# Reading an antibody interface on a MarR family regulator

The surface this antibody Fv covers centres on a proline-bearing loop, with helices on one side and a patch of charged side chains on the other. It belongs to a DNA-binding MarR family transcriptional regulator from Micrococcaceae.

Target sequence: MSDLKLSVDSWESFFRAQVRVLQRLQRDPVFKKISIREYDVLYTLSNCPSGWVRLNELNRNVLLTQPSMSRLVERLEARGLIQRRAAEEDRRGVEIGLTQAGRELQKTIGREHAQDIHCLFSSSLSEQEMRELIRLSNKLEATANGTD

Starting binder: VH: DVQLQESGPSLVKPSQTLSLTCSVTGDSIDSNIQSWIRKFPGNRLEYMGYVLLYGRAHYNPSLKSRISITRDTSKNQYYLDLNSVTTEDTATYYCANGPGEYWGQGTLVTVSA VL: DIVLTQSPATLSVTPGNSVSLSCRASQSVSIDLHWYQQKSHESPRLLIKYASQLESGIPSRFSGSGSGTDFTLSINSVETEDFGMYFCQQISTRTVTFGGGTKLEIK

Co-folded model of the target and the binder:
């Protein structure tokens, strides 16, 4: 009971930090060509072993979910950054993968984005504090996803 | 032009932690997933796990309680820690770029009393 | 998780002849299957991506086919440098797995 306020304060502090950090990062010049939400799709595709994700599962795999994922995918395809393939076993299913241009753009933006993250975090937190942030964030994520 | 090289001990005692380093040149380790794979005596390969572009890892469920894969992008290195080893962990350990596009030379690790 | 069964375990062949190596998956992996070669005292080398795409620098005598659960690696006119181990790998799921391997040896 006495810890209720501490729990709520912890949540609010965490949530405010996430919102403000995301807002600042998404304004970085690196995201002028594609948005951070579009970049998240390129990043997600580069992080899976096959390089292909079913379109109807893409929202479960990205960090920044989209209410209109199909439209975002259409924009990326029109710019030549992603491509589609039919699943051999399920011809109704469509999978999304990076083109060569998409891979190169993900790498280019990713390097600069990582530097921007580094500059922001290292100016505010010590190495020990960053390690503790990772540890605490992983504990909360595991609880939110249920017991492993 | 990506090159990977494993380093670490060649002999580890049972119940200890096996720790290996993969040093990567020719590309940044945050440009692709980075894998650890081992080959047992008898030529069986096991995919141990990989670290994602920003440092999260995914592990083979058979190793989940014993394995940790981490990285240091400033050194362009990533690491394998395997806890509580037994003689059954004797194998040649490889680091690999992606699921296996480029491989290191491999390092034989023997687990023996 | 997805089990890949390679057959035969050992294949003896006279150089100049053609061979086919089989890989069967316990469930569909679509075309998300790679083939690797490992010669004695060497690291594995990627031969075929996505069931049928020949990797750059690999001789055209190598080819791959199949989808779903049944896959084949073919070597047309085997050369002496081709002897060694061959492994299939599925990358369809987050838990990547390898087949048990086929040893290609001189007859």
């Amino acid at each position: 009971m006495s810890d209720l306020k501490l729990s709520v304060d912890s949540w609010e502090s965490f949530f405010r930090a996430q919102v403000r950090v995301l807002q600042r990062l998404q304004r970085d010049p690196v995201f002028k060509k594609i948005s951070i939400r579009e970049y998240d799709v390129l990043y997600t595709l580069s992080n899976c072993p096959s390089g292909w994700v079913r379109l109807n599962e893409l929202n479960r795999n990205v960090l920044l979910t989209q209410p209109s994922m199909s439209r975002l995918v259409e924009r990326l395809e029109a710019r030549g950054l992603i491509q589609r393939r039919a699943a051999e076993e399920d011809r109704r299913g469509v999978e999304i993968g990076l083109t060569q241009a998409g891979r190169e753009l993900q790498k280019t933006i990713g390097r600069e984005h990582a530097q921007d993250i580094h500059c922001l975090f290292s100016s505010s937190l010590s190495e020990q504090e960053m390690r503790e942030l990772i540890r605490l964030s992983n504990k909360l994520e595991a609880t939110a996803n249920g017991t492993d | 032009d990506v090159q990977l090289q494993e380093s670490g001990p060649s002999l580890v005692k049972p119940s200890q932690t096996l720790s290996l380093t993969c040093s990567v040149t020719g590309d940044s380790i945050d440009s692709n997933i980075q894998s650890w794979i081992r080959k047992f005596p008898g030529n069986r390969l096991e995919y141990m796990g990989y670290v994602l572009l920003y440092g999260r890892a995914h592990y083979n469920p058979s190793l989940k309680s014993r394995i940790s894969i981490t990285r240091d992008t400033s050194k362009n290195q990533y690491y394998l820690d395997l806890n509580s080893v037994t003689t059954e962990d004797t194998a040649t350990y490889y680091c690999a770029n992606g699921p296996g596009e480029y491989w290191g030379q491999g390092t034989l690790v023997t687990v023996s009393a | 998780d997805i089990v890949l069964t390679q057959s035969p375990a050992t294949l003896s062949v006279t150089p100049g002849n053609s061979v086919s190596l089989s890989c069967r998956a316990s469930q569909s992996v679509s075309i998300d299957l790679h083939w690797y070669q490992q010669k004695s005292h060497e690291s594995p080398r990627l031969l075929i991506k996505y069931a049928s795409q020949l990797e750059s620098g690999i001789p055209s005598r190598f080819s791959g086919s199949g989808s779903g659960t049944d896959f084949t690696l073919s070597i047309n006119s085997v050369e002496t440098e081709d002897f060694g181990m061959y492994f299939c790998q599925q990358i369809s799921t987050r838990t990547v797995t390898f087949g048990g391997g086929t040893k290609l040896e001189i007859k």

All structures and outcomes here come from computation, not from measured binding. Each chain is numbered sequentially, without an antibody numbering scheme. Binder residues are marked heavy or light, and unmarked residues are the target's.

At the start, both chains meet the loop from N47 to W52. The heavy chain also reaches the helices around Y43 and K107, while the light chain faces R85, E88, E89 and E95. Each trial is compared with the reference, the best design so far.

## Trial 1: heavy I29S

Heavy I29, in CDR-H1, has no lasting contact with the target. What does serine here do to binding?

Prediction: It enhances binding, and this design becomes the reference.

Serine only grazes K107, but heavy N32 now meets S46 and heavy Y50 hydrogen-bonds to the N47 backbone, while some other contacts lapse. The benefit is probably indirect, with the smaller residue letting the loop settle differently.

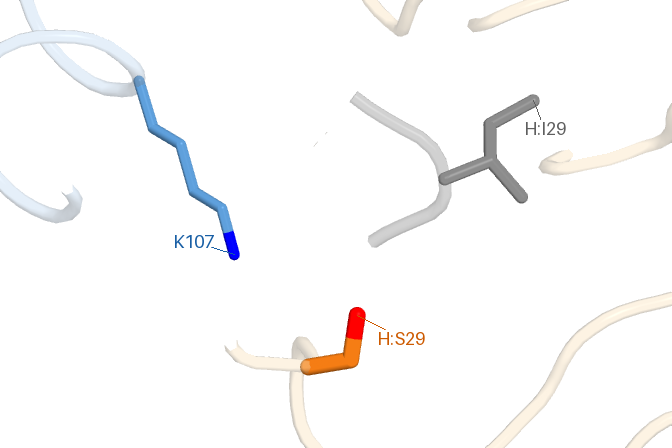
Heavy I29S near target K107, with the old binder overlaid on the new pose, the old side chain gray, the new orange and the target blue. Only one of the repeated predictions is pictured each time, with dashes for its possible hydrogen bonds; some don't hold up in repeat predictions, and the text doesn't count them.

## Trial 2: light R94K

Light R94, in CDR-L3, hydrogen-bonds to the N47 backbone. Does lysine compromise binding relative to the reference?

Prediction: No, it is an improvement, and the mutation is carried forward.

Lysine loses that bond and merely brushes P49. Meanwhile heavy I33 regains contact with P49, and the heavy Y54 backbone bonds to Y43. With the charge unchanged, a better fit around the central loop is a plausible cause.

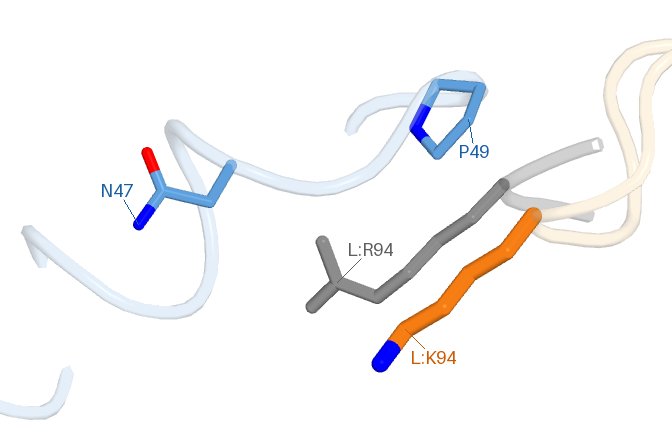
Light R94K beside target N47 and P49.

## Trial 3: heavy I33V and light I91T

Heavy I33 in CDR-H1 rests against C48 and P49. Light I91 in CDR-L3 touches P49 and S50, bonding backbone to backbone with the latter. With valine and threonine in their places, is the complex more or less stable?

Prediction: Much less stable, so the reference stands.

Valine meets N47 instead, and threonine retains contact with S50 but not the bond. Both leave P49, which suggests that nonpolar cover of the proline matters, though neither mutation can be blamed alone.

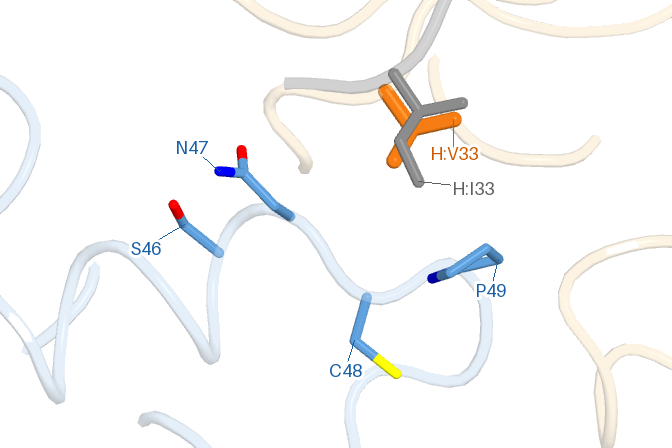
Heavy I33V with target S46, N47, C48 and P49.

## Trial 4: heavy Y54L and light D32L

Heavy Y54 in CDR-H2 touches A114 and bonds to Y43 through its backbone. Light D32 in CDR-L1 touches S50 and forms a salt bridge with R85, close to the like charge of E95. Does binding survive leucine at both positions intact?

Prediction: No, it weakens greatly, and both mutations are dropped.

The binder cannot be placed reliably, so there are no new contacts to read. Leaving R85 without its acidic partner may contribute, but the tyrosine is lost at the same time.

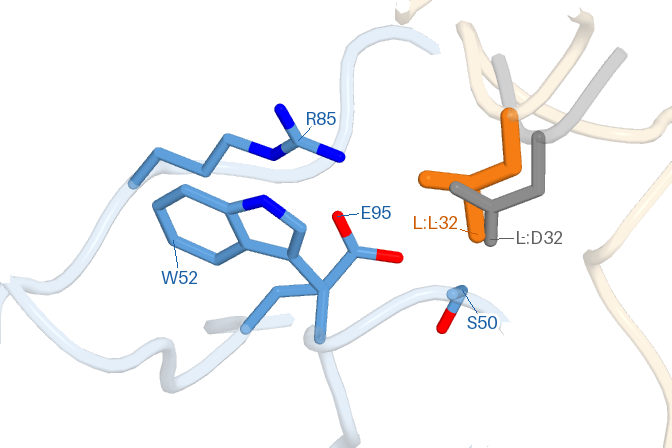
Light D32L with target S50, W52, R85 and E95.

## Trial 5: heavy Y54S and light Y50S

Heavy Y54 contacts Y43 and A114, while light Y50 in CDR-L2 lies against W52 and hydrogen-bonds to the S50 backbone. Does shrinking both to serine strengthen or weaken binding?

Prediction: It weakens binding sharply, and the reference is unchanged.

Heavy S54 hardly reaches Y43, and light S50 finds no steady partner. Heavy-chain hydrogen bonds to Q106 and N138 also vanish. Serine keeps a hydroxyl but probably lacks the reach and surface of a ring at one or both sites.

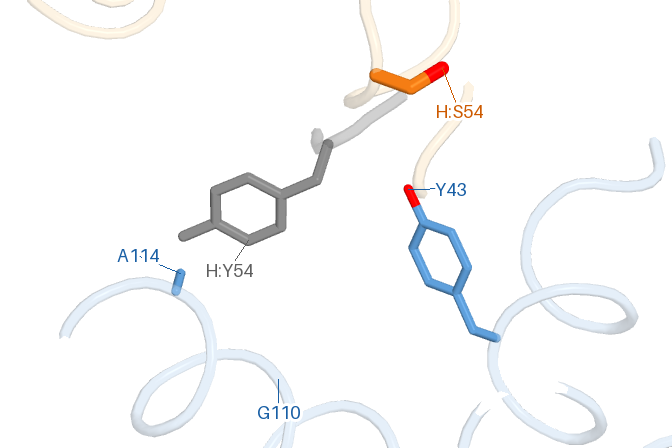
Heavy Y54S with target Y43, G110 and A114.

## Trial 6: heavy G55W and light Y50N

Heavy G55 in CDR-H2 only skims Y43, and light Y50 engages S50 and W52. With tryptophan and asparagine respectively, is the result a stronger or weaker binder?

Prediction: Neither. It is comparable to the reference, which stays.

The pose shifts, and tryptophan spreads across Y39, Y43, G110, H113 and I117. Asparagine gives up the tyrosine's contacts and just grazes R85, while heavy R56 loses its bonds to N138 and E141. Gains and losses may cancel.

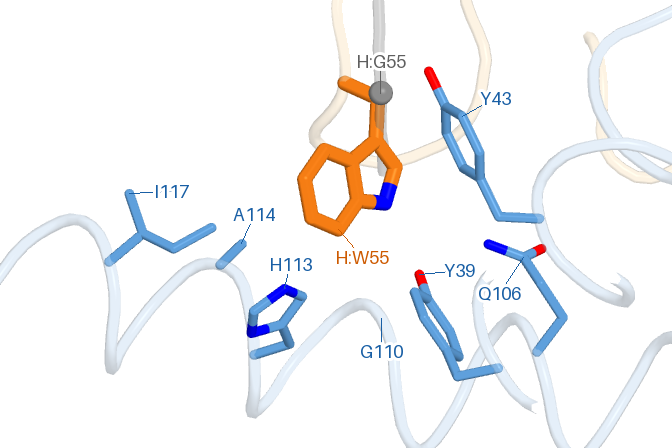
Heavy G55W among target Y39, Y43, G110, H113 and I117, with the old binder overlaid on the new pose.

## Trial 7: heavy Y50K

Heavy Y50, in CDR-H2, sits against P49. What does lysine here do to binding?

Prediction: It impairs binding severely and is not kept.

No dependable pose emerges. Aromatic rings pair well with proline, and a flexible, charged lysine is probably a poor substitute. As a lone mutation, it ties the loss to this position.

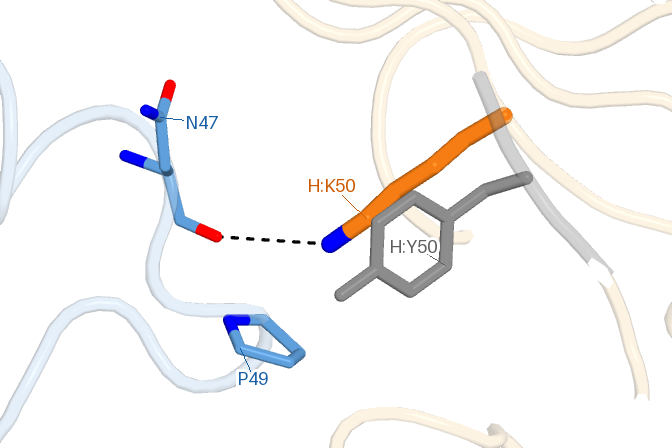
Heavy Y50K with target N47 and P49.

## Trial 8: heavy L52V and light S92R

Heavy L52 in CDR-H2 touches N47, whereas light S92 in CDR-L3 has no persistent target contact. Do valine and arginine, respectively, compromise binding?

Prediction: No, they improve it, and both enter the reference.

Valine nestles against Y43, S46 and N47, and heavy Y50 gains hydrogen bonds to N47. Arginine forms a salt bridge with E95 despite the nearby positive R85, while heavy R56 loses its bridge to E141. Closer packing, the new charge pair or both may explain the gain.

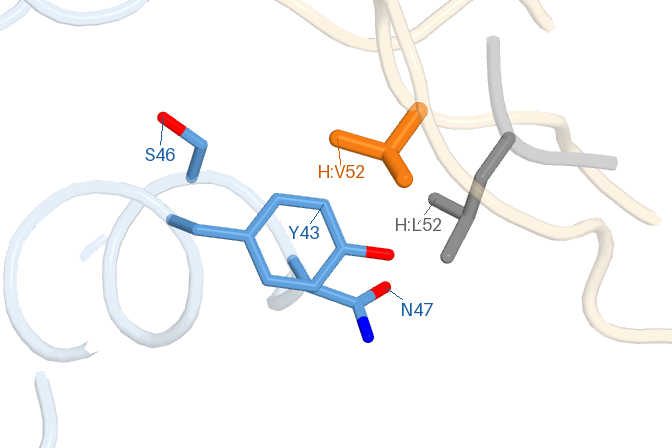
Heavy L52V with target Y43, S46 and N47.

## Trial 9: heavy S29T

Heavy S29 lightly touches K107. With threonine there, is the complex more or less stable?

Prediction: About equally stable, so serine stays.

Threonine makes only glancing contact with Q100, R103 and K107. This edge of the interface seems to have room for an extra methyl group but little use for it.

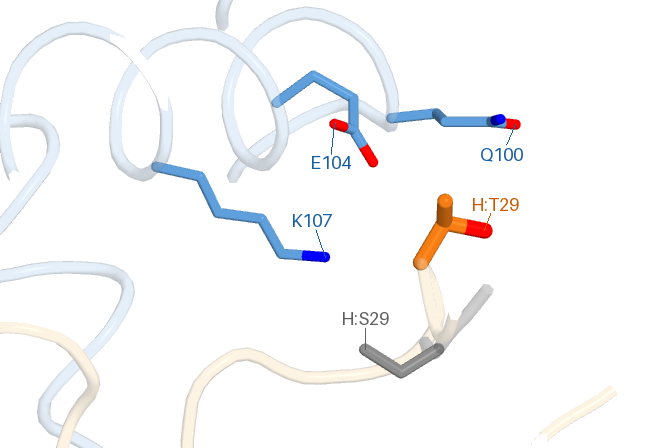
Heavy S29T near target Q100, E104 and K107.

## Trial 10: light I31R

Light I31, in CDR-L1, lies against R85 and E88. Does binding survive a change to arginine?

Prediction: Yes, intact, though the reference is not replaced.

Arginine forms a salt bridge with E88 and hydrogen-bonds to the A86 backbone, but also brings positive charge near R85. Repulsion and the cost of shedding water may offset the new bonds.

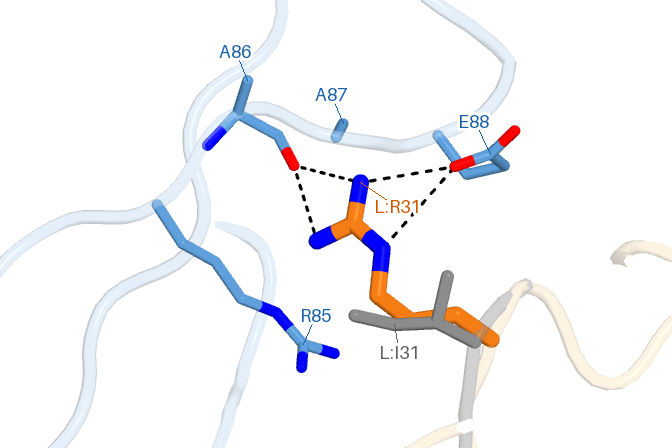
Light I31R with target R85, A86, A87 and E88.

## Trial 11: heavy S29E and light I91V

Heavy S29 grazes K107, and light I91 contacts P49 and S50. Do glutamate and valine, respectively, strengthen or weaken binding?

Prediction: Neither. Binding stays about the same, and the pair is not adopted.

Glutamate bonds to R103 through its backbone, which needs no acidic side chain. Valine preserves the isoleucine's contacts, including the backbone bond to S50, suggesting that a smaller branched hydrophobe suffices.

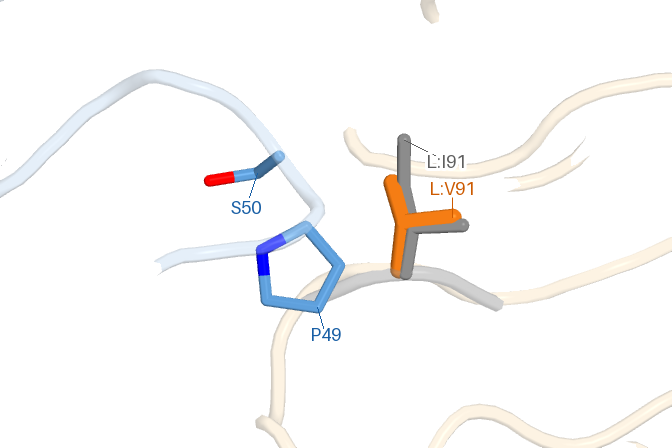
Light I91V beside target P49 and S50.

## Trial 12: heavy I33W and light I91D

Heavy I33 and light I91 both touch P49, and the latter also holds S50. With tryptophan and aspartate respectively, is the binder stronger or weaker?

Prediction: Far weaker, and neither mutation is kept.

The new residues retain those contacts, but heavy N32 loses hydrogen bonds to R103 and Q106, and heavy Y50 loses a bond to N47. Tryptophan's bulk may displace its neighbours, or aspartate may be costly to bury. Touching the same residues does not guarantee suitable chemistry.

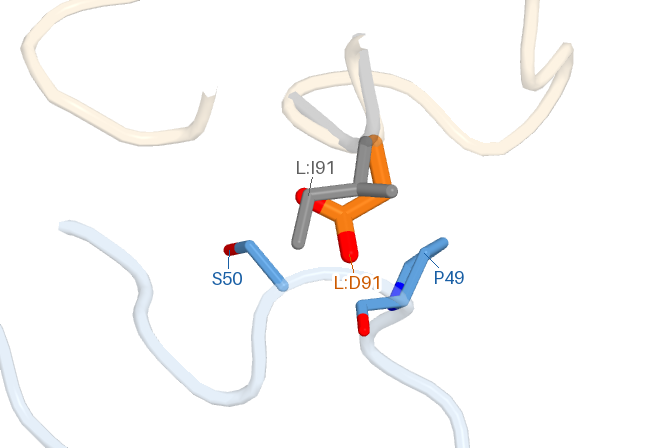
Light I91D beside target P49 and S50.

## Trial 13: heavy S29N and heavy Y54L

Heavy S29 brushes K107, and in this reference heavy Y54 lies along K107, G110 and R111. What do asparagine and leucine, respectively, do to binding?

Prediction: They impair it, so the reference holds.

Asparagine only skims R103, E104 and K107. Leucine meets G110 and A114 and bonds to Y43 through its backbone, while heavy V52 loses Y43. Since heavy position 29 tolerates other polar residues, the missing ring is the likelier cause, although it is not tested alone.

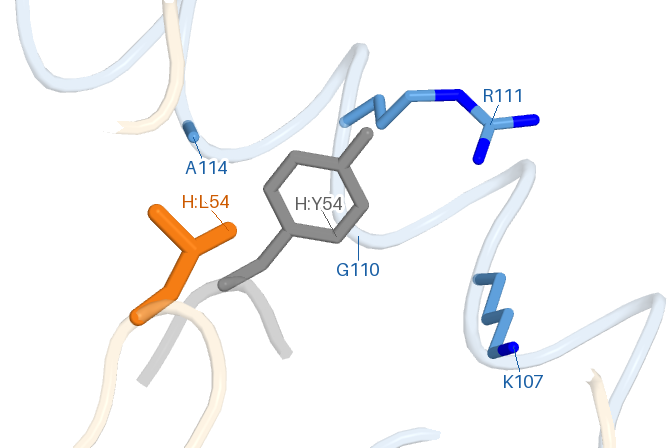
Heavy Y54L with target K107, G110, R111 and A114.

## Trial 14: light Y50R

Light Y50 rests on W52 and bonds to the S50 backbone. Does arginine compromise binding?

Prediction: Yes, it does, and tyrosine stays.

Arginine keeps the hydrogen bond but loses W52 and sits near R85, which light I31 no longer covers. Lost aromatic contact and charge repulsion probably both contribute.

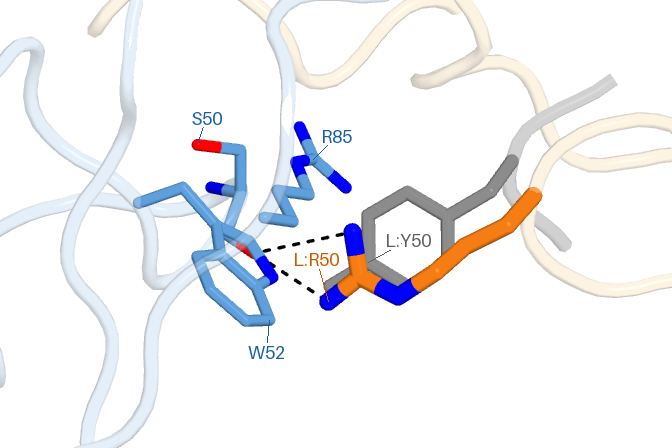
Light Y50R with target S50, W52 and R85.

## Trial 15: light I31Q

Light I31 contacts R85 and E88. If glutamine goes in, is the complex more or less stable?

Prediction: About equally stable, and isoleucine is retained.

Glutamine leans on the same residues. Together with the arginine result, this suggests that the position does not require a hydrophobic side chain.

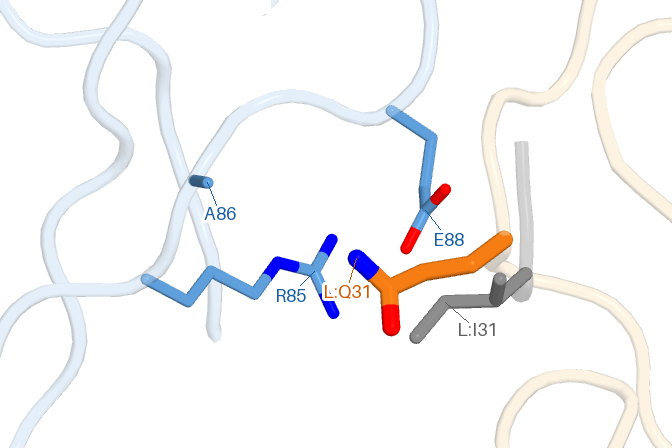
Light I31Q with target R85, A86 and E88.

## Trial 16: light T93L

Light T93, in CDR-L3, makes only faint contact with P49. Does binding survive leucine intact?

Prediction: No, it weakens, and the mutation is dropped.

Leucine's contact with P49 is just as faint, so it does not explain the result. An indirect effect is possible: heavy I33 loses P49 and heavy Y50 loses a bond to N47, although heavy H58 gains a bond there.

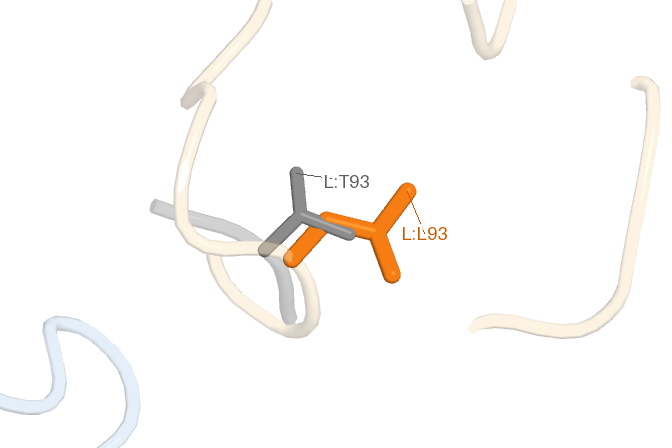
Light T93L, with no target residue close enough to be drawn.

## The resulting design

The best design overall comes from trial 8 and carries heavy I29S, heavy L52V, light S92R and light R94K. It is predicted to bind far better than the start, with a confidently modelled interface.

Final binder: VH: DVQLQESGPSLVKPSQTLSLTCSVTGDSSDSNIQSWIRKFPGNRLEYMGYVVLYGRAHYNPSLKSRISITRDTSKNQYYLDLNSVTTEDTATYYCANGPGEYWGQGTLVTVSA VL: DIVLTQSPATLSVTPGNSVSLSCRASQSVSIDLHWYQQKSHESPRLLIKYASQLESGIPSRFSGSGSGTDFTLSINSVETEDFGMYFCQQIRTKTVTFGGGTKLEIK

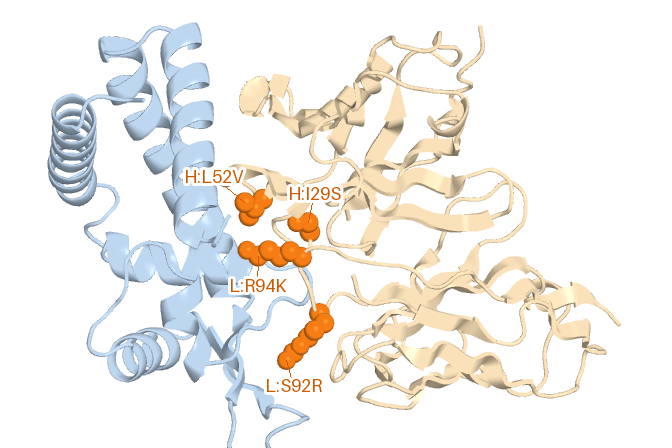
The whole final complex, with the target pale blue, the binder pale orange and side chains that differ from the start as orange spheres.

## What this target wants

The predictions favor an uncharged enclosure for P49: tyrosine at heavy 50 and moderately sized hydrophobes at heavy 33 and light 91, alongside light V96. Along the helices, they favor a polar residue such as serine at heavy 29 and, judging from paired mutations, valine at heavy 52 and tyrosine at heavy 54. Heavy N32 supplies hydrogen bonds to R103 and Q106.

On the light chain, the favored arrangement has tyrosine at position 50 against W52, aspartate at 32 facing R85, arginine at 92 facing E95, and lysine at 94. The charge pairs are never tested alone, and light 31 is permissive.

The predictions argue against lysine at heavy 50, arginine at light 50, leucine at light 93, and resizing heavy 33 while making light 91 polar or charged.